A phenylalanine on a short helix, with a methionine beside it, marked one end of the binding site on a putative FdxN element excision controlling factor protein from Cyanobacteriota. From there the site ran across an asparagine-rich loop to a group of acidic side chains.

The target's sequence: MAELKDYRCLVEDLLRELHGYDHSSHSDVESQLVFDAEHNHYLLIDVGWEQKQFVYGTIVHIDIKDNKVWIQRNNTEINLAERLVEQGIPKQNIVLGLHSPFMRKASGYAVG

The starting design, a minibinder of 79 residues: VSEEERKEPEKRLAEQAKEFPELYKAIWPRLKGYSRREIEAVNQKFQKYEAAIEAPNPDQDEVREALRKLEELKRSLRR

This is the structural model for those sequences.
């Protein structure tokens, strides 16, 4: 049975995995993990320079709230929701927060 | 508002909403090797489709154009 602290560990481990895969030997952009376990905000952020452009943006944003895992942003090739289901989080405890409540109804995950 | 007017937009939205998860399932697994910036552009195309179908007064030309761009993306994926 998954608990909130188990969800935290699963989310953190997933983001650490994504962080470990994001190295380019030719880029000044750095990927950073930002874990606020007190408020259950878990982010992967890119920051740095690429040519003449400053890159600053959230790549992944996951929240844990109301006993559910909320996927708020995913700019990776990984289907985060499917990965979390594979790790044992029930589909009814995952919310695709990046989509409207109407579109969530078609997803097979929780609406909120 | 007549029942027929309310039902037709509601039915159209439901049909359009069903295409979203199918396109997502068709596209996302094929993004391996794409940059985060390229994937952000994919997300923006999905967001435009979502916004177009859920607009208070949906413009079906905008809906079709957003869908067309997703279908074009699907055809253009490298692997």
């Amino acid at each position: 049975m998954a608990e909130l602290k188990d969800y935290r560990c699963l989310v953190e481990d997933l983001l650490r995995e994504l962080h470990g895969y994001d190295h380019s030997s030719h880029s000044d952009v750095e990927s950073q993990l930002v874990f606020d376990a007190e408020h259950n905000h878990y982010l992967l952020i890119d920051v740095g320079w690429e040519q003449k452009q400053f890159v600053y943006g959230t790549i992944v944003h996951i929240d844990i709230k109301d006993n559910k895992v909320w996927i708020q942003r995913n700019n990776t090739e990984i289907n985060l929701a499917e990965r979390l289901v594979e790790q044992g989080i029930p589909k009814q405890n995952i919310v695709l927060g990046l989509h409207s409540p109407f579109m969530r109804k078609a997803s097979g995950y929780a609406v909120g | 508002v007549s029942e027929e007017e309310r039902k037709e937009p509601e039915k159209r939205l439901a049909e359009q909403a069903k295409e979203f998860p199918e396109l997502y399932k068709a596209i996302w697994p094929r993004l391996k090797g794409y940059s985060r910036r390229e994937i952000e552009a994919v997300n923006q195309k999905f967001q435009k489709y979502e916004a177009a179908i859920e607009a208070p007064n949906p413009d079906q030309d905008e809906v079709r154009e957003a869908l067309r761009k997703l279908e074009e993306l699907k055809r253009s994926l490298r692997r």

All structures and effects here came from a predictive model, not from measurement, and real binding may differ.

At the start, the binder's first helix laid Leu13 and Ala17 against that phenylalanine, the target's Phe102. Its second helix spanned the site, from Arg36 at the target's Asp22 to Ile53 at the target's Met103.

## I39S and E54W

The first variant combined I39S and E54W, and predicted affinity decreased sharply. In the binder's second helix, Ile39 had rested on the target's Asn75, Thr76 and Glu77, while Glu54 had hydrogen-bonded to target Ser100 and touched Phe102. The variant could not be placed reliably, so its contacts were unknown, and either replacement could have been responsible.

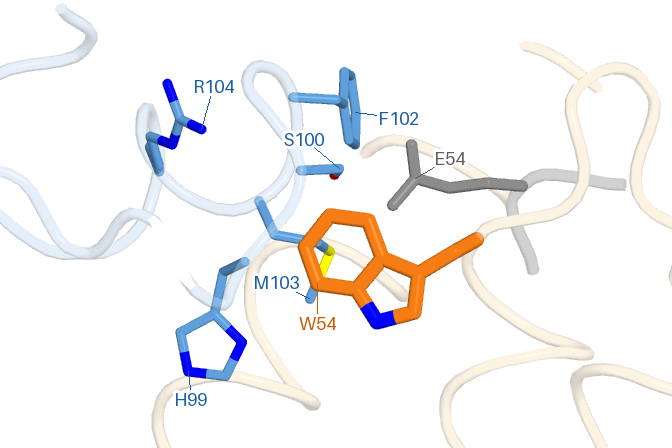
E54W laid onto the earlier pose, with the old side chain gray, the new one orange, and target residues including Ser100 and Phe102 blue. Here and below, any dashes link polar atoms that lie close in one sampled model; the text goes by what most predictions agree on, which may be fewer bonds.

## R36I

With R36I, predicted affinity decreased. The binder's Arg36 had formed salt bridges with the target's Asp22 and Asp46, hydrogen-bonded to Ser31 and touched Ile59. Isoleucine's side chain could supply none of the polar interactions, but the variant's pose was too uncertain to show whether that was the cause.

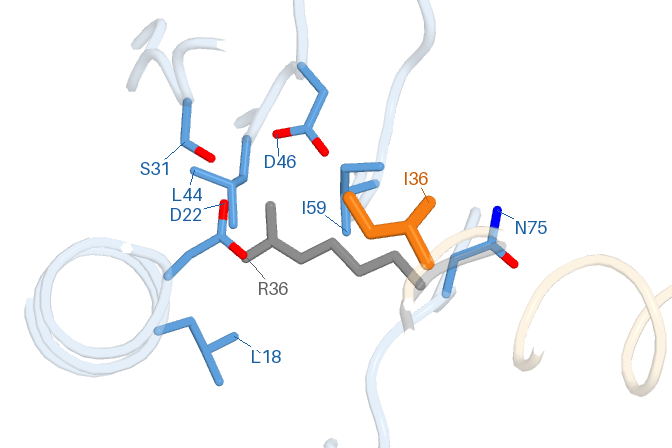
R36I laid onto the earlier pose, near target Asp22, Ser31, Asp46 and Ile59.

## E50Y

E50Y left predicted affinity about the same. The binder's Glu50 had hydrogen-bonded to the target's His99 and Ser100. Tyrosine gave up those bonds but still lay against His99 and Met103, suggesting that the bonds were dispensable or offset by contact shifts elsewhere. The starting sequence remained the working design.

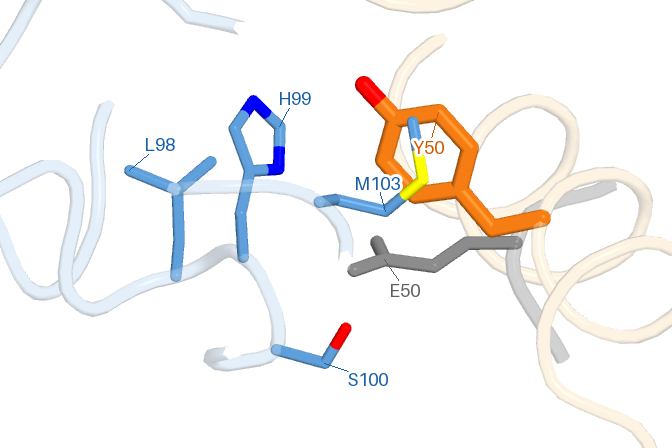
E50Y beside target His99, Ser100 and Met103.

## I39S and E54V

Pairing I39S with E54V brought a large decrease in predicted affinity, again without a trustworthy pose. Both variants containing Ser39 had now fared badly, perhaps because a small polar residue could not cover the target's Asn75 to Glu77 as isoleucine had. Both also removed the binder's Glu54, however, so the causes could not be separated.

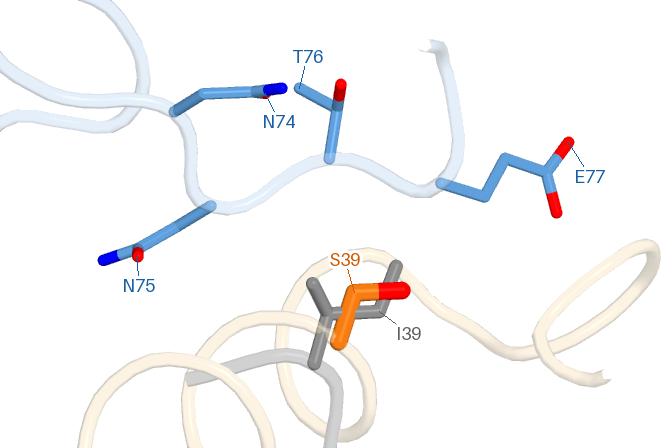
I39S beside target Asn74, Asn75, Thr76 and Glu77.

## P21L

Next came P21L in the first helix, and predicted affinity increased greatly. Proline had reached only the target's Ala106, whereas leucine also met His99, Met103 and Ser107. Nearby, the binder's Lys25 gained a salt bridge with target Glu82. Leucine probably filled this partly nonpolar patch better, and removing a proline may have steadied the helix. This variant became the working design.

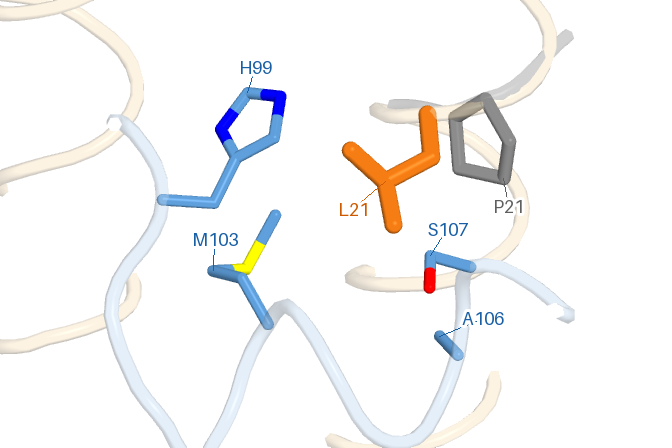
P21L among target His99, Met103, Ala106 and Ser107.

## W28R

W28R increased predicted affinity. The binder's Trp28 had lain against the target's Asn74, Glu77, Ile78 and Asn79. Arginine kept most of that packing and hydrogen-bonded to the backbone of Asn74 and Thr76. A long, positive hydrogen-bond donor plausibly suited a loop offering carbonyl oxygens and a glutamate. Arg28 joined Leu21 in the working design.

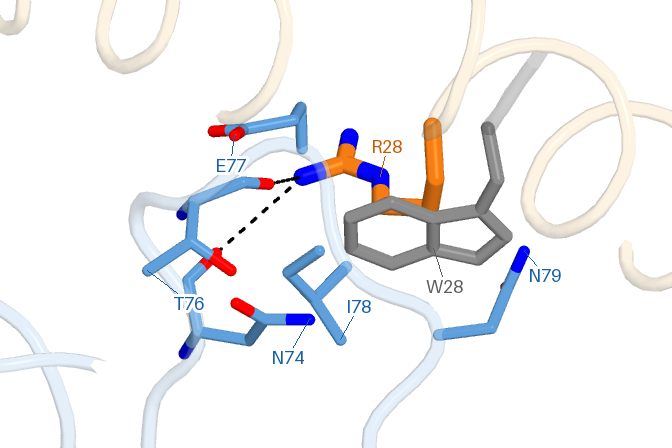
W28R along target Asn74, Thr76, Glu77, Ile78 and Asn79.

## E40W and E50Q

When E40W and E50Q were made together, predicted affinity decreased. The binder's Glu40 had formed a salt bridge with target Arg73, and tryptophan lay against target Gly57 and Ile59 instead. The binder's Gln50 kept a hydrogen bond to target His99 but lost those to Ser100. Since position 50 had earlier tolerated tyrosine, the lost salt bridge seemed the likelier cause, though it was not isolated.

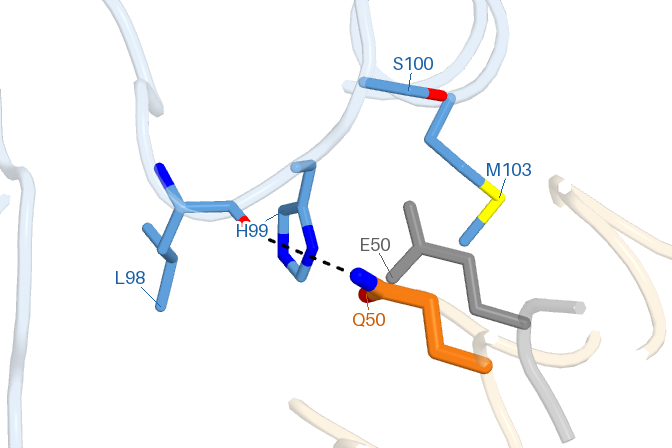
E50Q beside target His99, Ser100 and Met103.

## E40D

Predicted affinity held steady with E40D. Aspartate at this second-helix position preserved both the salt bridge to the target's Arg73 and the bond from the binder's backbone to Asn75. Charge appeared to matter more than length here. The working design kept Glu40.

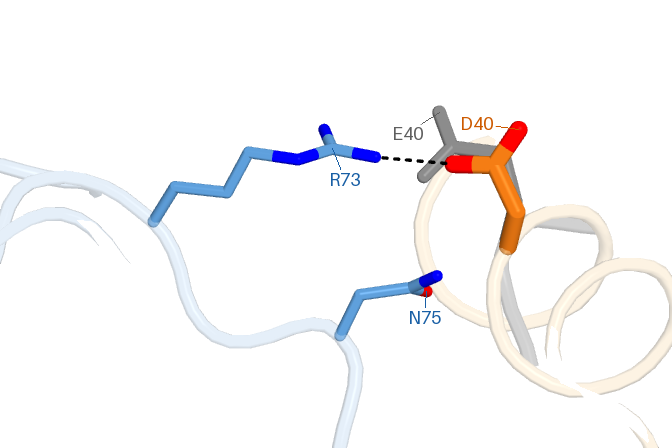
E40D facing target Arg73 and Asn75.

## L31K

The replacement L31K decreased predicted affinity steeply. Leu31, late in the binder's first helix, had leaned on the target's Glu77, but lysine only grazed Thr76 and Glu77. The binder's Ala17, Tyr24 and Lys25 lost contacts too. Opposite charges did not produce a salt bridge, and leucine's packing may have helped to seat the whole helix.

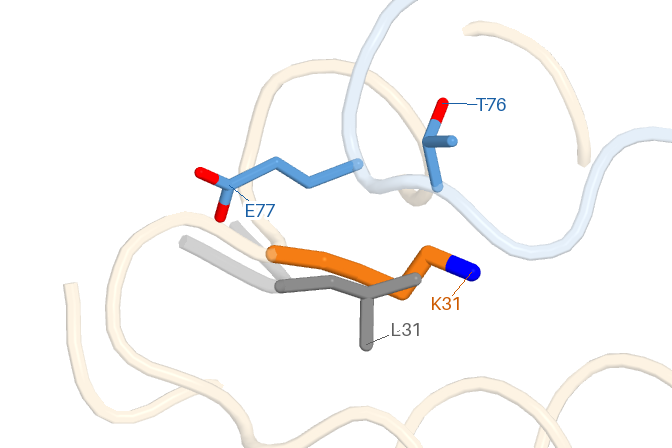
L31K next to target Thr76 and Glu77.

## N43F

N43F made little difference to predicted affinity. The binder's Asn43 had hydrogen-bonded to target Asn75 and the backbone of Asn74, whereas phenylalanine rested against Asn75 and Thr76. New packing may have roughly repaid the lost bonds. The replacement was not carried forward.

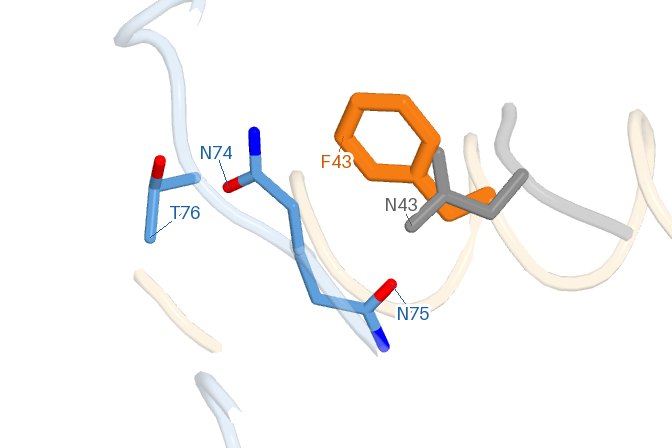
N43F beside target Asn74, Asn75 and Thr76.

## R28M

Predicted affinity decreased with R28M. The binder's Met28 touched only the target's Glu77, giving up arginine's hydrogen bonds to the backbone of Asn74 and Thr76 and its contact with Ile78 and Asn79. A long, flexible side chain was apparently not enough without the polar tip, and Arg28 stayed.

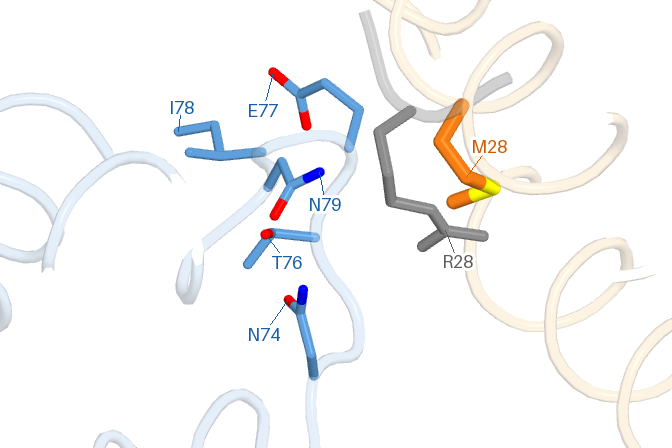
R28M along target Asn74, Thr76, Glu77, Ile78 and Asn79.

## K25Y

After K25Y, predicted affinity was essentially unchanged. The binder's Lys25 had touched the target's Asn79 and paired with Glu82. Tyrosine lost the salt bridge, stayed against Asn79 and reached target Leu96, in what looked like an even exchange of charge pairing for nonpolar contact. The working design retained lysine.

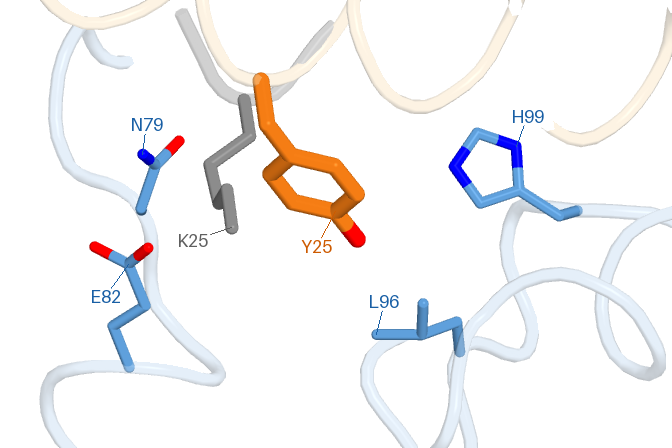
K25Y near target Asn79, Glu82 and Leu96.

## I53D

I53D produced a decrease in predicted affinity. Ile53, in the binder's second helix, had sat against the target's Phe102 and Met103, while aspartate scarcely reached Phe102. A short, charged side chain is costly to remove from water and was probably a poor partner for this hydrophobic pair.

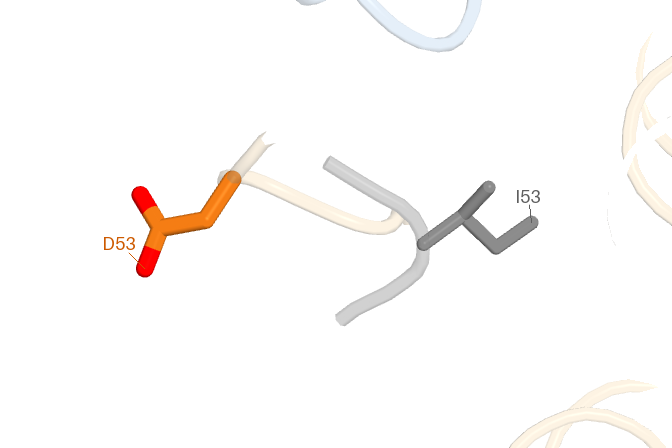
I53D, with the old binder laid onto the new pose.

## K32E

Reversing a charge with K32E left predicted affinity about level. This residue sat in a binder loop and only brushed the target's Glu77, whether as lysine or glutamate. It was probably too peripheral for its charge to count, and Lys32 remained.

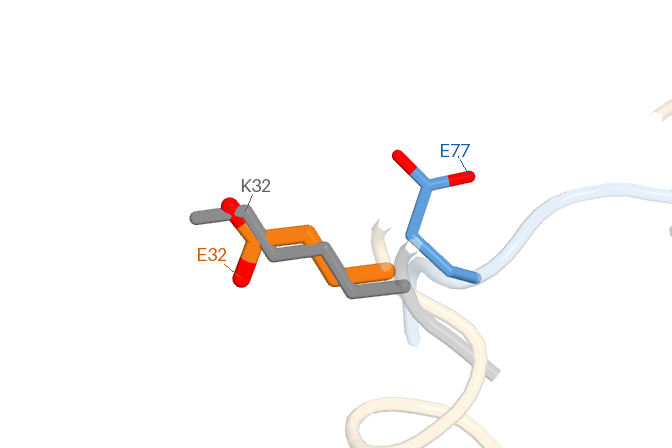
K32E near target Glu77.

## Y24E and I53F

Y24E and I53F came together, and predicted affinity increased. The binder's Tyr24 had lain against target Leu98 and His99, and glutamate instead hydrogen-bonded to His99. The binder's Phe53 met target Phe102 and Met103 as isoleucine had, but with a broader, aromatic surface. Either change, or both, could have supplied the gain, and both entered the working design.

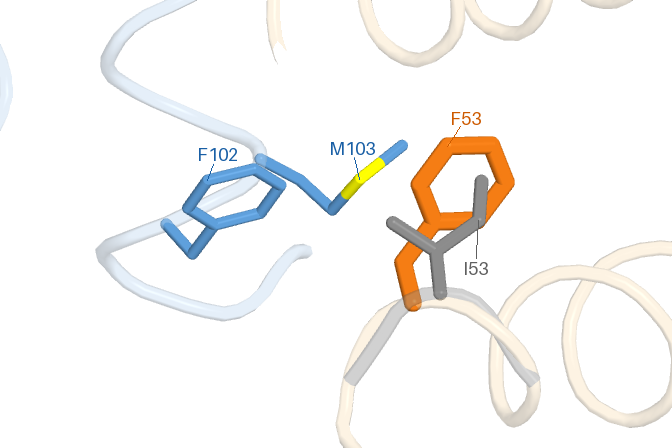
I53F against target Phe102 and Met103.

## R36V and I39L

With R36V and I39L, predicted affinity hardly moved. The binder's Val36 lost the salt bridge to target Asp22 but kept contact with Ile59 and a backbone hydrogen bond to Asn75. Its Leu39 covered target Asn75 and Thr76 as isoleucine had. Arginine was therefore not essential in this setting, and the contacts did not explain why R36I had fared worse in the starting design. Neither replacement was kept.

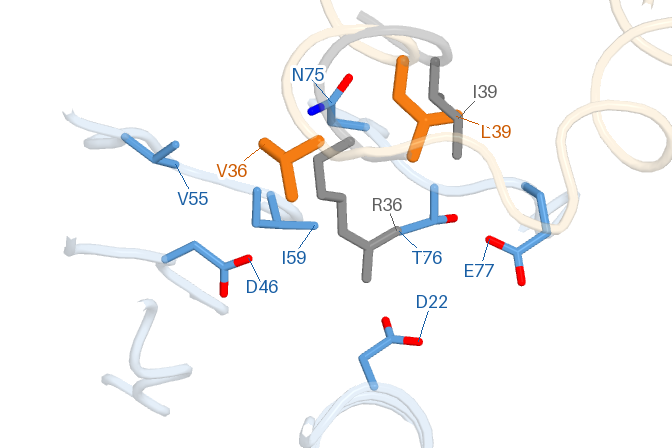
R36V and I39L near target Asp22, Ile59, Asn75 and Thr76.

## A14D and R28P

Combining A14D with R28P decreased predicted affinity. Binder position 14 was at the fringe of target Phe102 both before and after. The binder's Pro28 touched only target Glu77, losing the bonds to the backbone of Asn74 and Thr76, and its Lys25 parted from target Asn79 and Glu82. Proline, which can also distort a helix, was the likelier cause, although it was not tested alone.

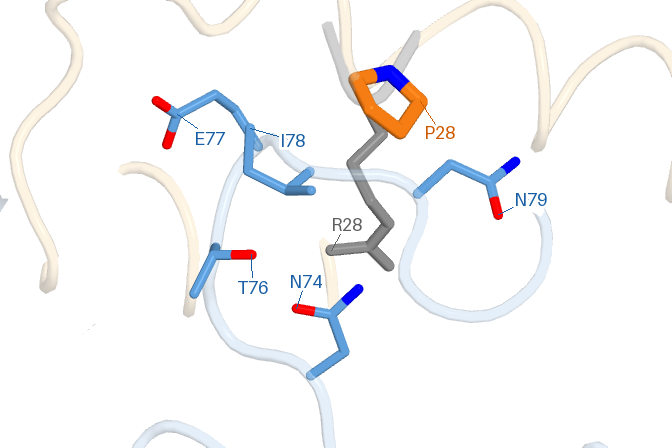
R28P along target Asn74, Thr76, Glu77, Ile78 and Asn79.

## L21M and R37L

L21M with R37L gave no appreciable change in predicted affinity. The binder's Met21 matched leucine's contacts with target His99, Met103, Ala106 and Ser107. Its Arg37 had formed a salt bridge with the target's Glu50 and a hydrogen bond to Gln53, whereas Leu37 found no lasting partner. Those polar contacts seemed to add little, unless methionine made up for them. The working design stayed as it was.

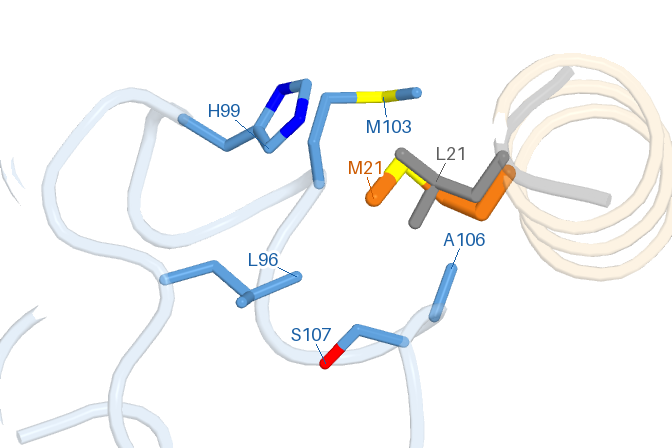
L21M among target His99, Met103, Ala106 and Ser107.

## What the predictions favored

The best design overall carried P21L, Y24E, W28R and I53F. Its predicted affinity was far above that of the start, and its interface was modelled with confidence.

Its sequence: VSEEERKEPEKRLAEQAKEFLELEKAIRPRLKGYSRREIEAVNQKFQKYEAAFEAPNPDQDEVREALRKLEELKRSLRR

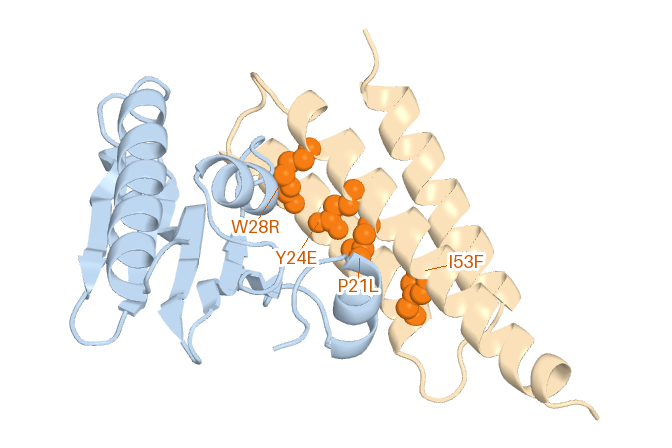
The whole final complex, with the target pale blue, the binder pale orange and the side chains that differ from the start as orange spheres.

Around the target's Phe102, Met103 and Ala106, the predictions favored hydrophobic side chains: leucine or perhaps methionine at binder position 21, and isoleucine or phenylalanine at 53. The phenylalanine did well in company with the binder's Glu24, a hydrogen-bond partner for target His99.

Along the target's stretch from Arg73 to Asn79, they favored a binder with arginine at 28 to bond to the backbone, leucine at 31, probably an aliphatic residue at 39, and an acid of either length at 40. Binder positions 25, 32, 37, 43 and 50 were more permissive, while the evidence for arginine at 36 was mixed.

The binder features to avoid, by these predictions, were proline at 21 and probably 28, methionine at 28, lysine at 31 and aspartate at 53. The same went for tryptophan at 40 paired with glutamine at 50, and for serine at 39 combined with the loss of Glu54.